# Nanobody mutations against an HPt domain-containing protein

The target was an HPt domain-containing protein from Gammaproteobacteria.

Target sequence: MANSAVTPTLDIQMLAHLEKTVGHEIIQFVIQQFLEYAPQQLQALQNSLKNSDLETLSQQAHQFKGESLQIGANQLGSLCDQLENFAEAGQLEAASAHLVKLEPEILRLKAALSQVNNDD

Starting nanobody, numbered sequentially along the chain: QVQLQESGGGLVQAGGSLRLSCAASGTLTVFNVVGWYRQAPGKERELVAGIARLGKANYADSVKGRFTISRDNAKNTVYLQMNSLKPEDTAVYYCAVRNLLRDLGPNEADYWGQGTQVTVSS

Here is the predicted structure of the unmutated complex.
């Protein structure tokens, strides 16, 4: 049994369902687009935080959350949700502390997604 | 919600060039492809070119080597450079956005612009 106390990095069942819907080649392309764009998403969040622009930070976190959830990246989505909530609540220090968690999770997600592609 | 505004259409002589622009308002995701479609009088609408967020492009065979699609993500704008134009390229050109994660038909899209007329005289 998977540990239910921890949000999984990747919902493999959801990704398999998406592949059935749109095909293997499209899912591979989607994964590649997401992973290649993720550093720009992270940099945009960092810039908004540096500028204390919490409204823009919230909007960017909301978008990254939605994109993460659409491919089953549930832990990254959860971190983005928490970041969005801190930004909307005006909690700059909490947002800053939470933002540092994103890069390690992106790396874990990249590893998980690479394993799915190789097992195809 | 995405809104699309085309510009750059007009009348040009065969062999000439035009550059179409599609300005998007609203948020595009990494899963969106922006495409140019065209519909000539009496014909069905067809895909001309598409471009993903990170720049990968695809083209209809009839325009390969003559048309180039590109995008400027900072301006949320997609361009279609049309060179070596022929009378057969005469059509209304539409900008459209589709989400790759949706199971859409080949000439379907989630959002459409209102179109811009391109007329190529012989």
């Amino acid at each position: 049994m998977a540990n239910s106390a921890v949000t999984p990095t990747l919902d493999i069942q959801m990704l398999a369902h998406l592949e059935k819907t749109v095909g293997h080649e499209i899912i591979q392309f989607v994964i590649q687009q997401f992973l290649e764009y993720a550093p720009q998403q992270l940099q945009a969040l960092q810039n908004s935080l540096k500028n204390s622009d919490l409204e823009t930070l919230s909007q960017q976190a909301h978008q990254f959350k939605g994109e993460s959830l659409q491919i089953g990246a549930n832990q990254l989505g959860s971190l983005c949700d928490q970041l969005e909530n801190f930004a909307e609540a005006g909690q700059l220090e909490a947002a800053s502390a939470h933002l540092v968690k994103l890069e390690p999770e992106i790396l874990r997600l990249k590893a998980a997604l690479s394993q799915v592609n190789n097992d195809d | 919600q995405v809104q699309l505004q085309e510009s750059g259409g007009g009348l040009v002589q065969a062999g000439g060039s035009l550059r179409l622009s599609c300005a998007a308002s609203g948020t595009l995701t990494v899963f969106n492809v922006v495409g140019w479609y065209r519909q000539a009088p009496g014909k069905e609408r067809e895909l001309v070119a598409g471009i993903a967020r990170l720049g990968k492009a695809n083209y209809a065979d009839s325009v390969k080597g003559r048309f180039t699609i590109s995008r400027d993500n900072a301006k949320n704008t997609v361009y279609l450079q049309m060179n070596s134009l022929k009378p057969e390229d005469t059509a209304v050109y539409y900008c459209a956005v589709r989400n790759l994660l949706r199971d859409l038909g080949p000439n379907e899209a989630d959002y459409w612009g209102q179109g811009t007329q391109v007329t190529v005289s012989s």

All structures and effects on binding described here were computed, not measured.

## V30T and F31L

The first variant changed two neighbors in the nanobody's CDR1. Val30 lay against the target's Gln33, Phe34, Tyr37 and Glu67, with a backbone hydrogen bond to Glu67, while Phe31 touched the target's Val30, Phe34, Glu67, Gln70 and Ile71.

Predicted affinity decreased sharply, and no reliable pose emerged. Threonine adds a hydroxyl and leucine removes an aromatic ring, so either could have weakened packing on this partly hydrophobic surface.

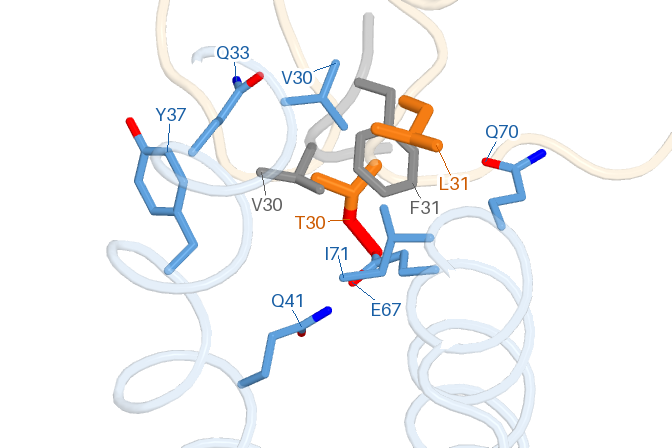
V30T and F31L near target Val30, Tyr37, Glu67 and Ile71, with old side chains in gray, new ones in orange and target residues in blue. In every panel, a dashed line is a polar contact in that particular model; a bond that most other predictions lack is treated as absent in the text.

## L100G

In CDR3, the nanobody's Leu100 rested on the target's Phe29 and Val30. With glycine there, the variant was predicted to bind far more weakly and could not be placed with confidence. Removing the side chain probably uncovered these two hydrophobic residues and may also have loosened the loop.

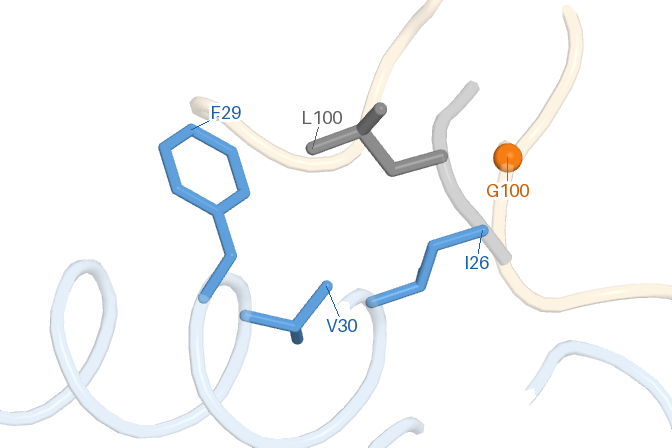
L100G beside target Ile26, Phe29 and Val30.

## L100I and D103N

This variant swapped Leu100 for its isomer and neutralized Asp103, a CDR3 residue in contact with the target's Thr21. Predicted affinity decreased.

Ile100 kept target Phe29 but exchanged Val30 for Ile26, and Asn103 only grazed Thr21. The nanobody's Leu101 also lost touch with target Gln70. Branching closer to the backbone may have shifted the loop, though the two mutations could not be judged separately.

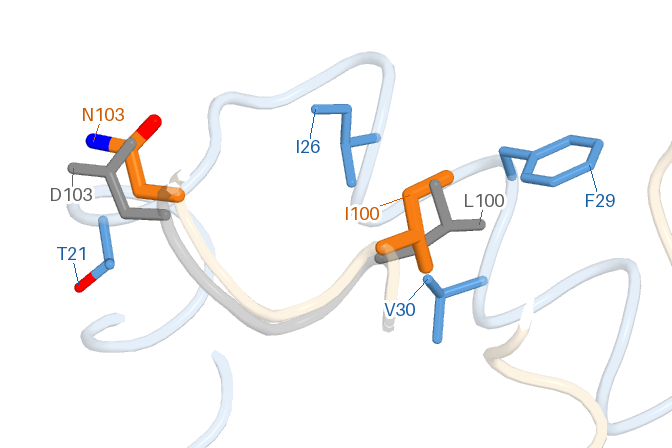
L100I and D103N with target Thr21, Ile26, Phe29 and Val30.

## F31R

Arginine replaced the nanobody's Phe31, whose ring sat among target Val30, Phe34, Glu67, Gln70 and Ile71. The result was a large decrease in predicted affinity, with no dependable model of the complex. Although Glu67 offered an opposite charge, the hydrophobic residues around it probably made a poor home for a guanidinium group.

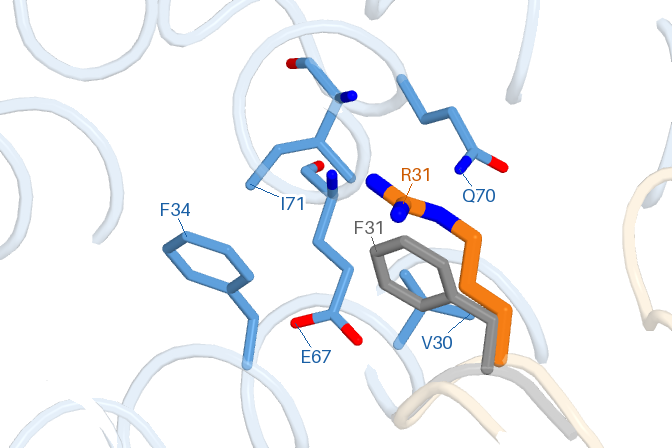
F31R overlaid on the earlier design's pose, near target Val30, Phe34, Glu67 and Ile71.

## K56T and L101P

Lys56 in CDR2 leaned on target Phe29, and Leu101 in CDR3 touched target Val30 and Gln70. The double mutant was predicted to bind much more weakly, and its position on the target was uncertain. Threonine lacks lysine's long aliphatic stem, while proline shortens the side chain and constrains the backbone; either could have been responsible.

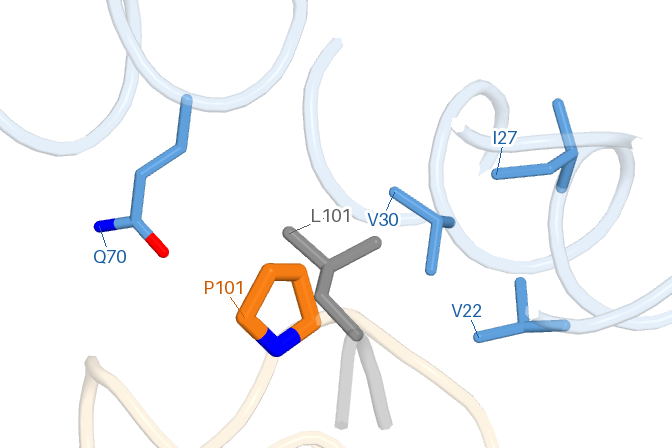
L101P superimposed on the earlier design's pose, with target Val22, Ile27, Val30 and Gln70.

## R53Q and L101T

Arg53 in CDR2 both lay against target Tyr37 and hydrogen-bonded to it. It became glutamine, while Leu101, the partner of target Val30 and Gln70, became threonine. Predicted affinity decreased steeply, again without a credible pose. Two shorter, polar side chains may have covered the target less well, but their separate effects were unknown.

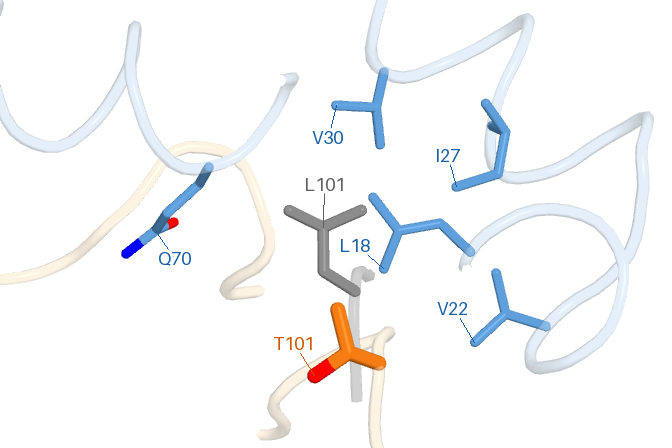
L101T near target Leu18, Val22, Ile27, Val30 and Gln70.

## L101K and D103Y

Both mutations fell in CDR3, where Leu101 met target Val30 and Gln70 and Asp103 met target Thr21. This variant was predicted to bind far more weakly, and its docking remained unresolved. A charge beside the target's valine could have been costly, as could tyrosine's bulk at position 103.

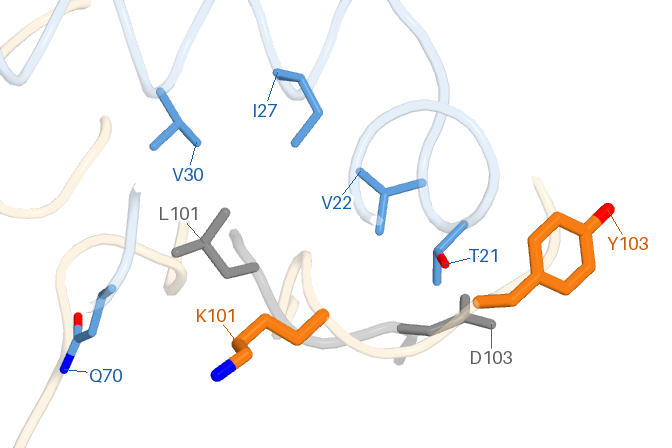
L101K and D103Y with target Thr21, Val22, Val30 and Gln70.

## L101F

Here Leu101 changed alone, putting an aromatic ring where it had touched target Val30 and Gln70. A large decrease in predicted affinity followed, and no trustworthy pose was found. Because phenylalanine is also hydrophobic, the site seemed to depend on leucine's size and shape as well.

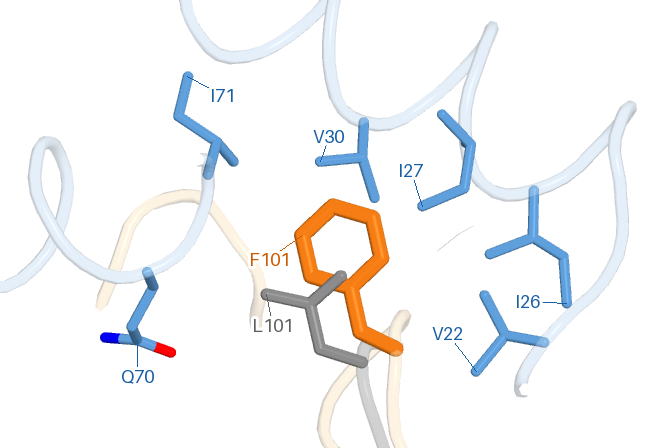
L101F laid onto the earlier design's pose, among target Val22, Ile27, Val30, Gln70 and Ile71.

## F31Y

This mutation added only a hydroxyl to the nanobody ring that contacted target Val30, Phe34, Glu67, Gln70 and Ile71. Predicted affinity decreased greatly.

Of those five partners, Tyr31 retained only Val30 and Gln70. The nanobody's own Val30 lost its contact with Phe34 and its backbone hydrogen bond to Glu67, and Arg53 lost its hydrogen bond to Tyr37, although Leu100 gained target Ile26. The hydroxyl probably did not fit, displacing the ring and CDR1 with it.

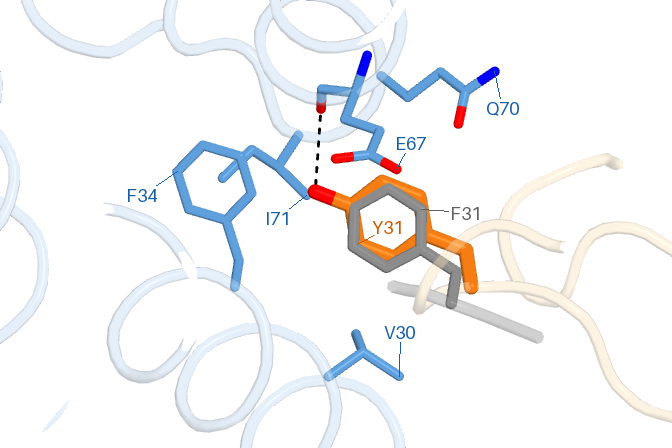
F31Y with target Val30, Phe34, Glu67, Gln70 and Ile71.

## A52L

Ala52 in CDR2 touched only Phe29 of the target. Enlarged to leucine, it gave a nanobody that was predicted to bind more weakly. Leu52 kept Phe29 and reached target Gln33, but the nanobody's Val30 came away from target Phe34. The extra bulk may have propped the interface slightly open.

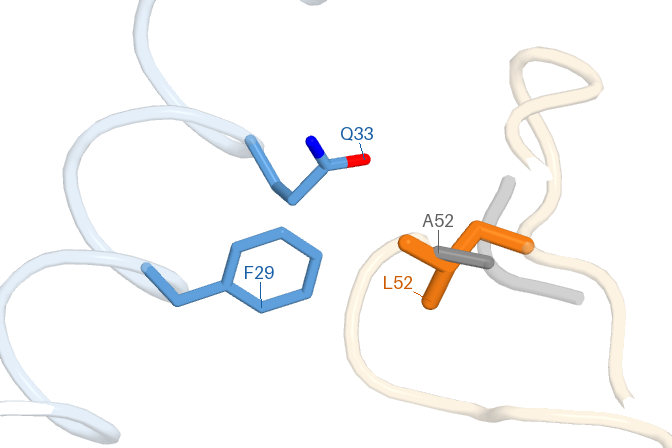
A52L beside target Phe29 and Gln33.

## R53L

Leucine replaced Arg53, which had both packed against target Tyr37 and formed a hydrogen bond with it. Predicted affinity increased greatly, and this variant became the template in place of the starting nanobody.

Leu53 still lay on Tyr37, without the hydrogen bond. The contacts alone did not explain so large a gain. Plausibly, a compact hydrophobic side chain covered the ring without the cost of immobilizing and partly desolvating an arginine.

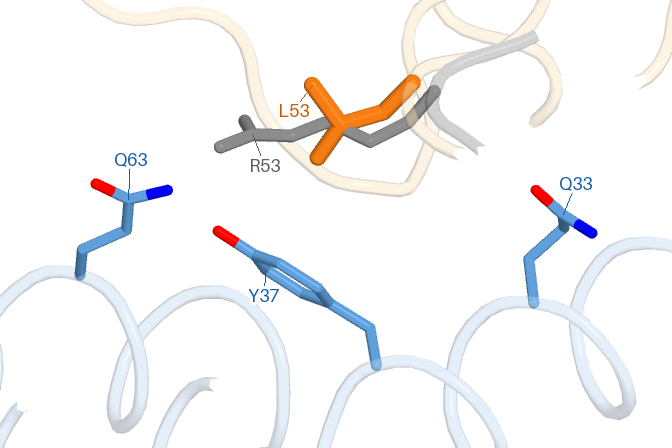
R53L near target Gln33, Tyr37 and Gln63.

## F31D and L101R

On the R53L template, charges were introduced at Phe31, which contacted target Val30, Phe34, Glu67, Gln70 and Ile71, and at Leu101, which shared Val30 and Gln70. The variant was predicted to bind much more weakly and yielded no convincing complex. Both charges would have faced hydrophobic surface, and Asp31 might also have been repelled by Glu67.

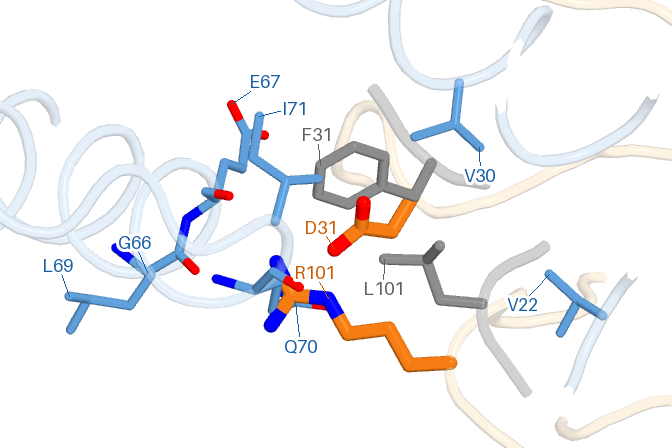
F31D and L101R overlaid on the earlier design's pose, near target Val30, Glu67, Gln70 and Ile71.

## L54F

Leu54 in CDR2 sat against Gln33, Glu36 and Tyr37 on a target helix. Phenylalanine in its place decreased predicted affinity sharply. Phe54 kept all three partners, while the nanobody's Val30 lost its packing against target Glu67. The larger ring may have nudged CDR1, but that small change hardly accounted for the size of the effect.

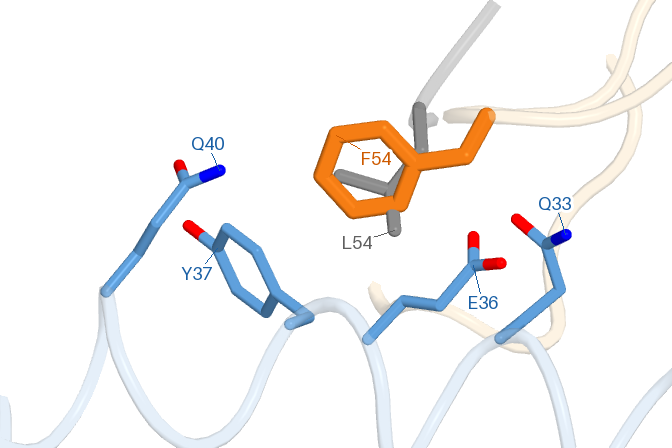
L54F with target Gln33, Glu36, Tyr37 and Gln40.

## L101F on the R53L template

Phenylalanine again replaced Leu101, which still touched target Val30 and Gln70. Relative to the template, predicted affinity decreased heavily, and the pose was once more in doubt. The same result in two backgrounds suggested a local misfit of the ring.

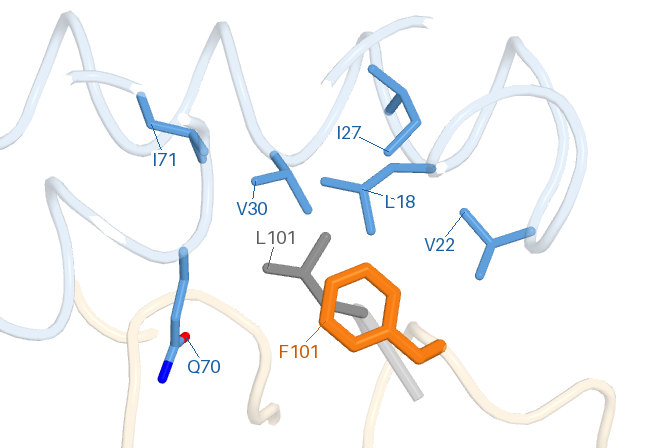
L101F near target Leu18, Val22, Ile27, Val30 and Ile71.

## V30I and D103P

The nanobody's Val30, which contacted target Gln33, Phe34, Tyr37 and Glu67, gained one carbon, while Asp103, against target Thr21, became proline. This variant was predicted to bind more tightly and became the template, carrying R53L with it.

Ile30 kept all four partners and the backbone hydrogen bond to Glu67, and Pro103 stayed on Thr21. Meanwhile, Phe31 lost target Phe34 and Leu101 lost target Gln70. Isoleucine may have filled its site better, or proline may have stiffened CDR3, but neither was tested alone.

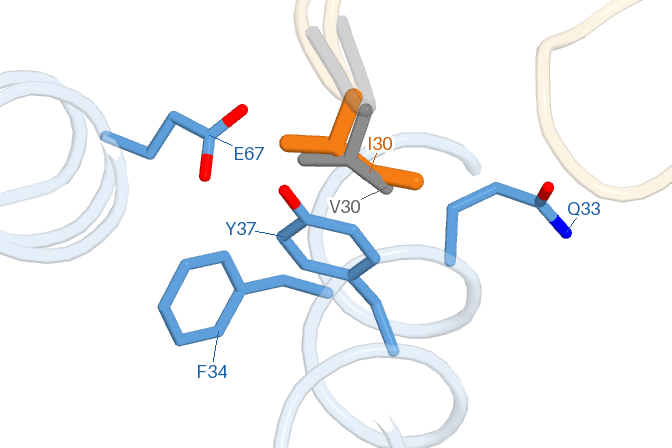
V30I among target Gln33, Phe34, Tyr37 and Glu67.

## R102S

Arg102 in CDR3 only brushed the target's Val22. With serine there, predicted affinity decreased, so the template kept its arginine. Ser102 made the same marginal contact, leaving the loss unexplained at the interface; an effect on loop shape or overall charge was possible.

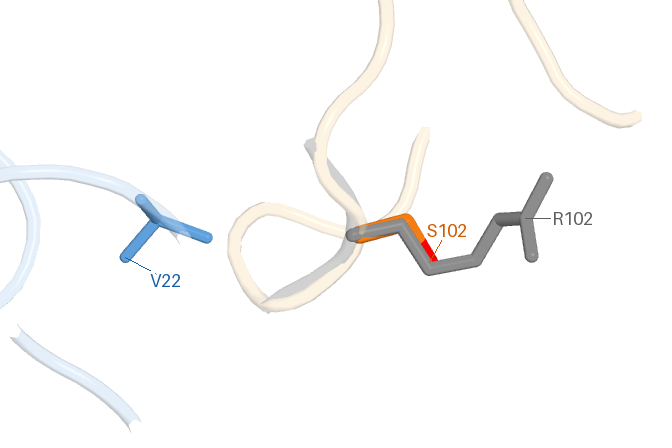
R102S beside target Val22.

## The final design and what the target wants

The best design combined V30I, R53L and D103P. It was predicted to bind far more tightly than the starting nanobody, with a confidently modelled interface.

Final sequence: QVQLQESGGGLVQAGGSLRLSCAASGTLTIFNVVGWYRQAPGKERELVAGIALLGKANYADSVKGRFTISRDNAKNTVYLQMNSLKPEDTAVYYCAVRNLLRPLGPNEADYWGQGTQVTVSS

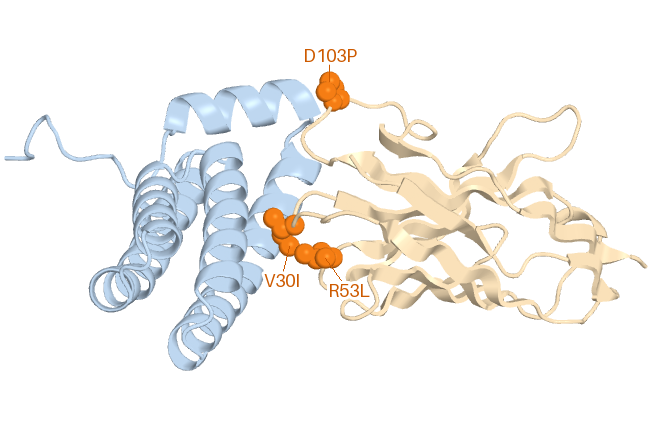
The final complex, with the target in pale blue, the nanobody in pale orange and the side chains that differ from the start as orange spheres.

The predictions favored closely fitted hydrophobic side chains from all three CDRs against the target's helices. In CDR1, that meant isoleucine or valine at 30, against target Phe34 and Tyr37, and phenylalanine at 31, against target Val30 and Ile71. Backbone hydrogen bonds from Leu28 to target Gln63 and from Ile30 to target Glu67 accompanied this packing.

CDR2 did best with a small alanine at 52 against target Phe29, and leucines at 53 and 54 against target Tyr37. In CDR3, the predictions favored leucines at 100 and 101 over target Val30 and arginine at 102, while proline at 103 was accepted alongside Ile30.

The changes to avoid, on these predictions, were a hydroxyl or charge at 31, extra bulk at 52, aromatic rings at 54 or 101, and loss of the side chain at 100. Polar or charged residues at 101 also looked unfavorable, though they were only tested together with other mutations.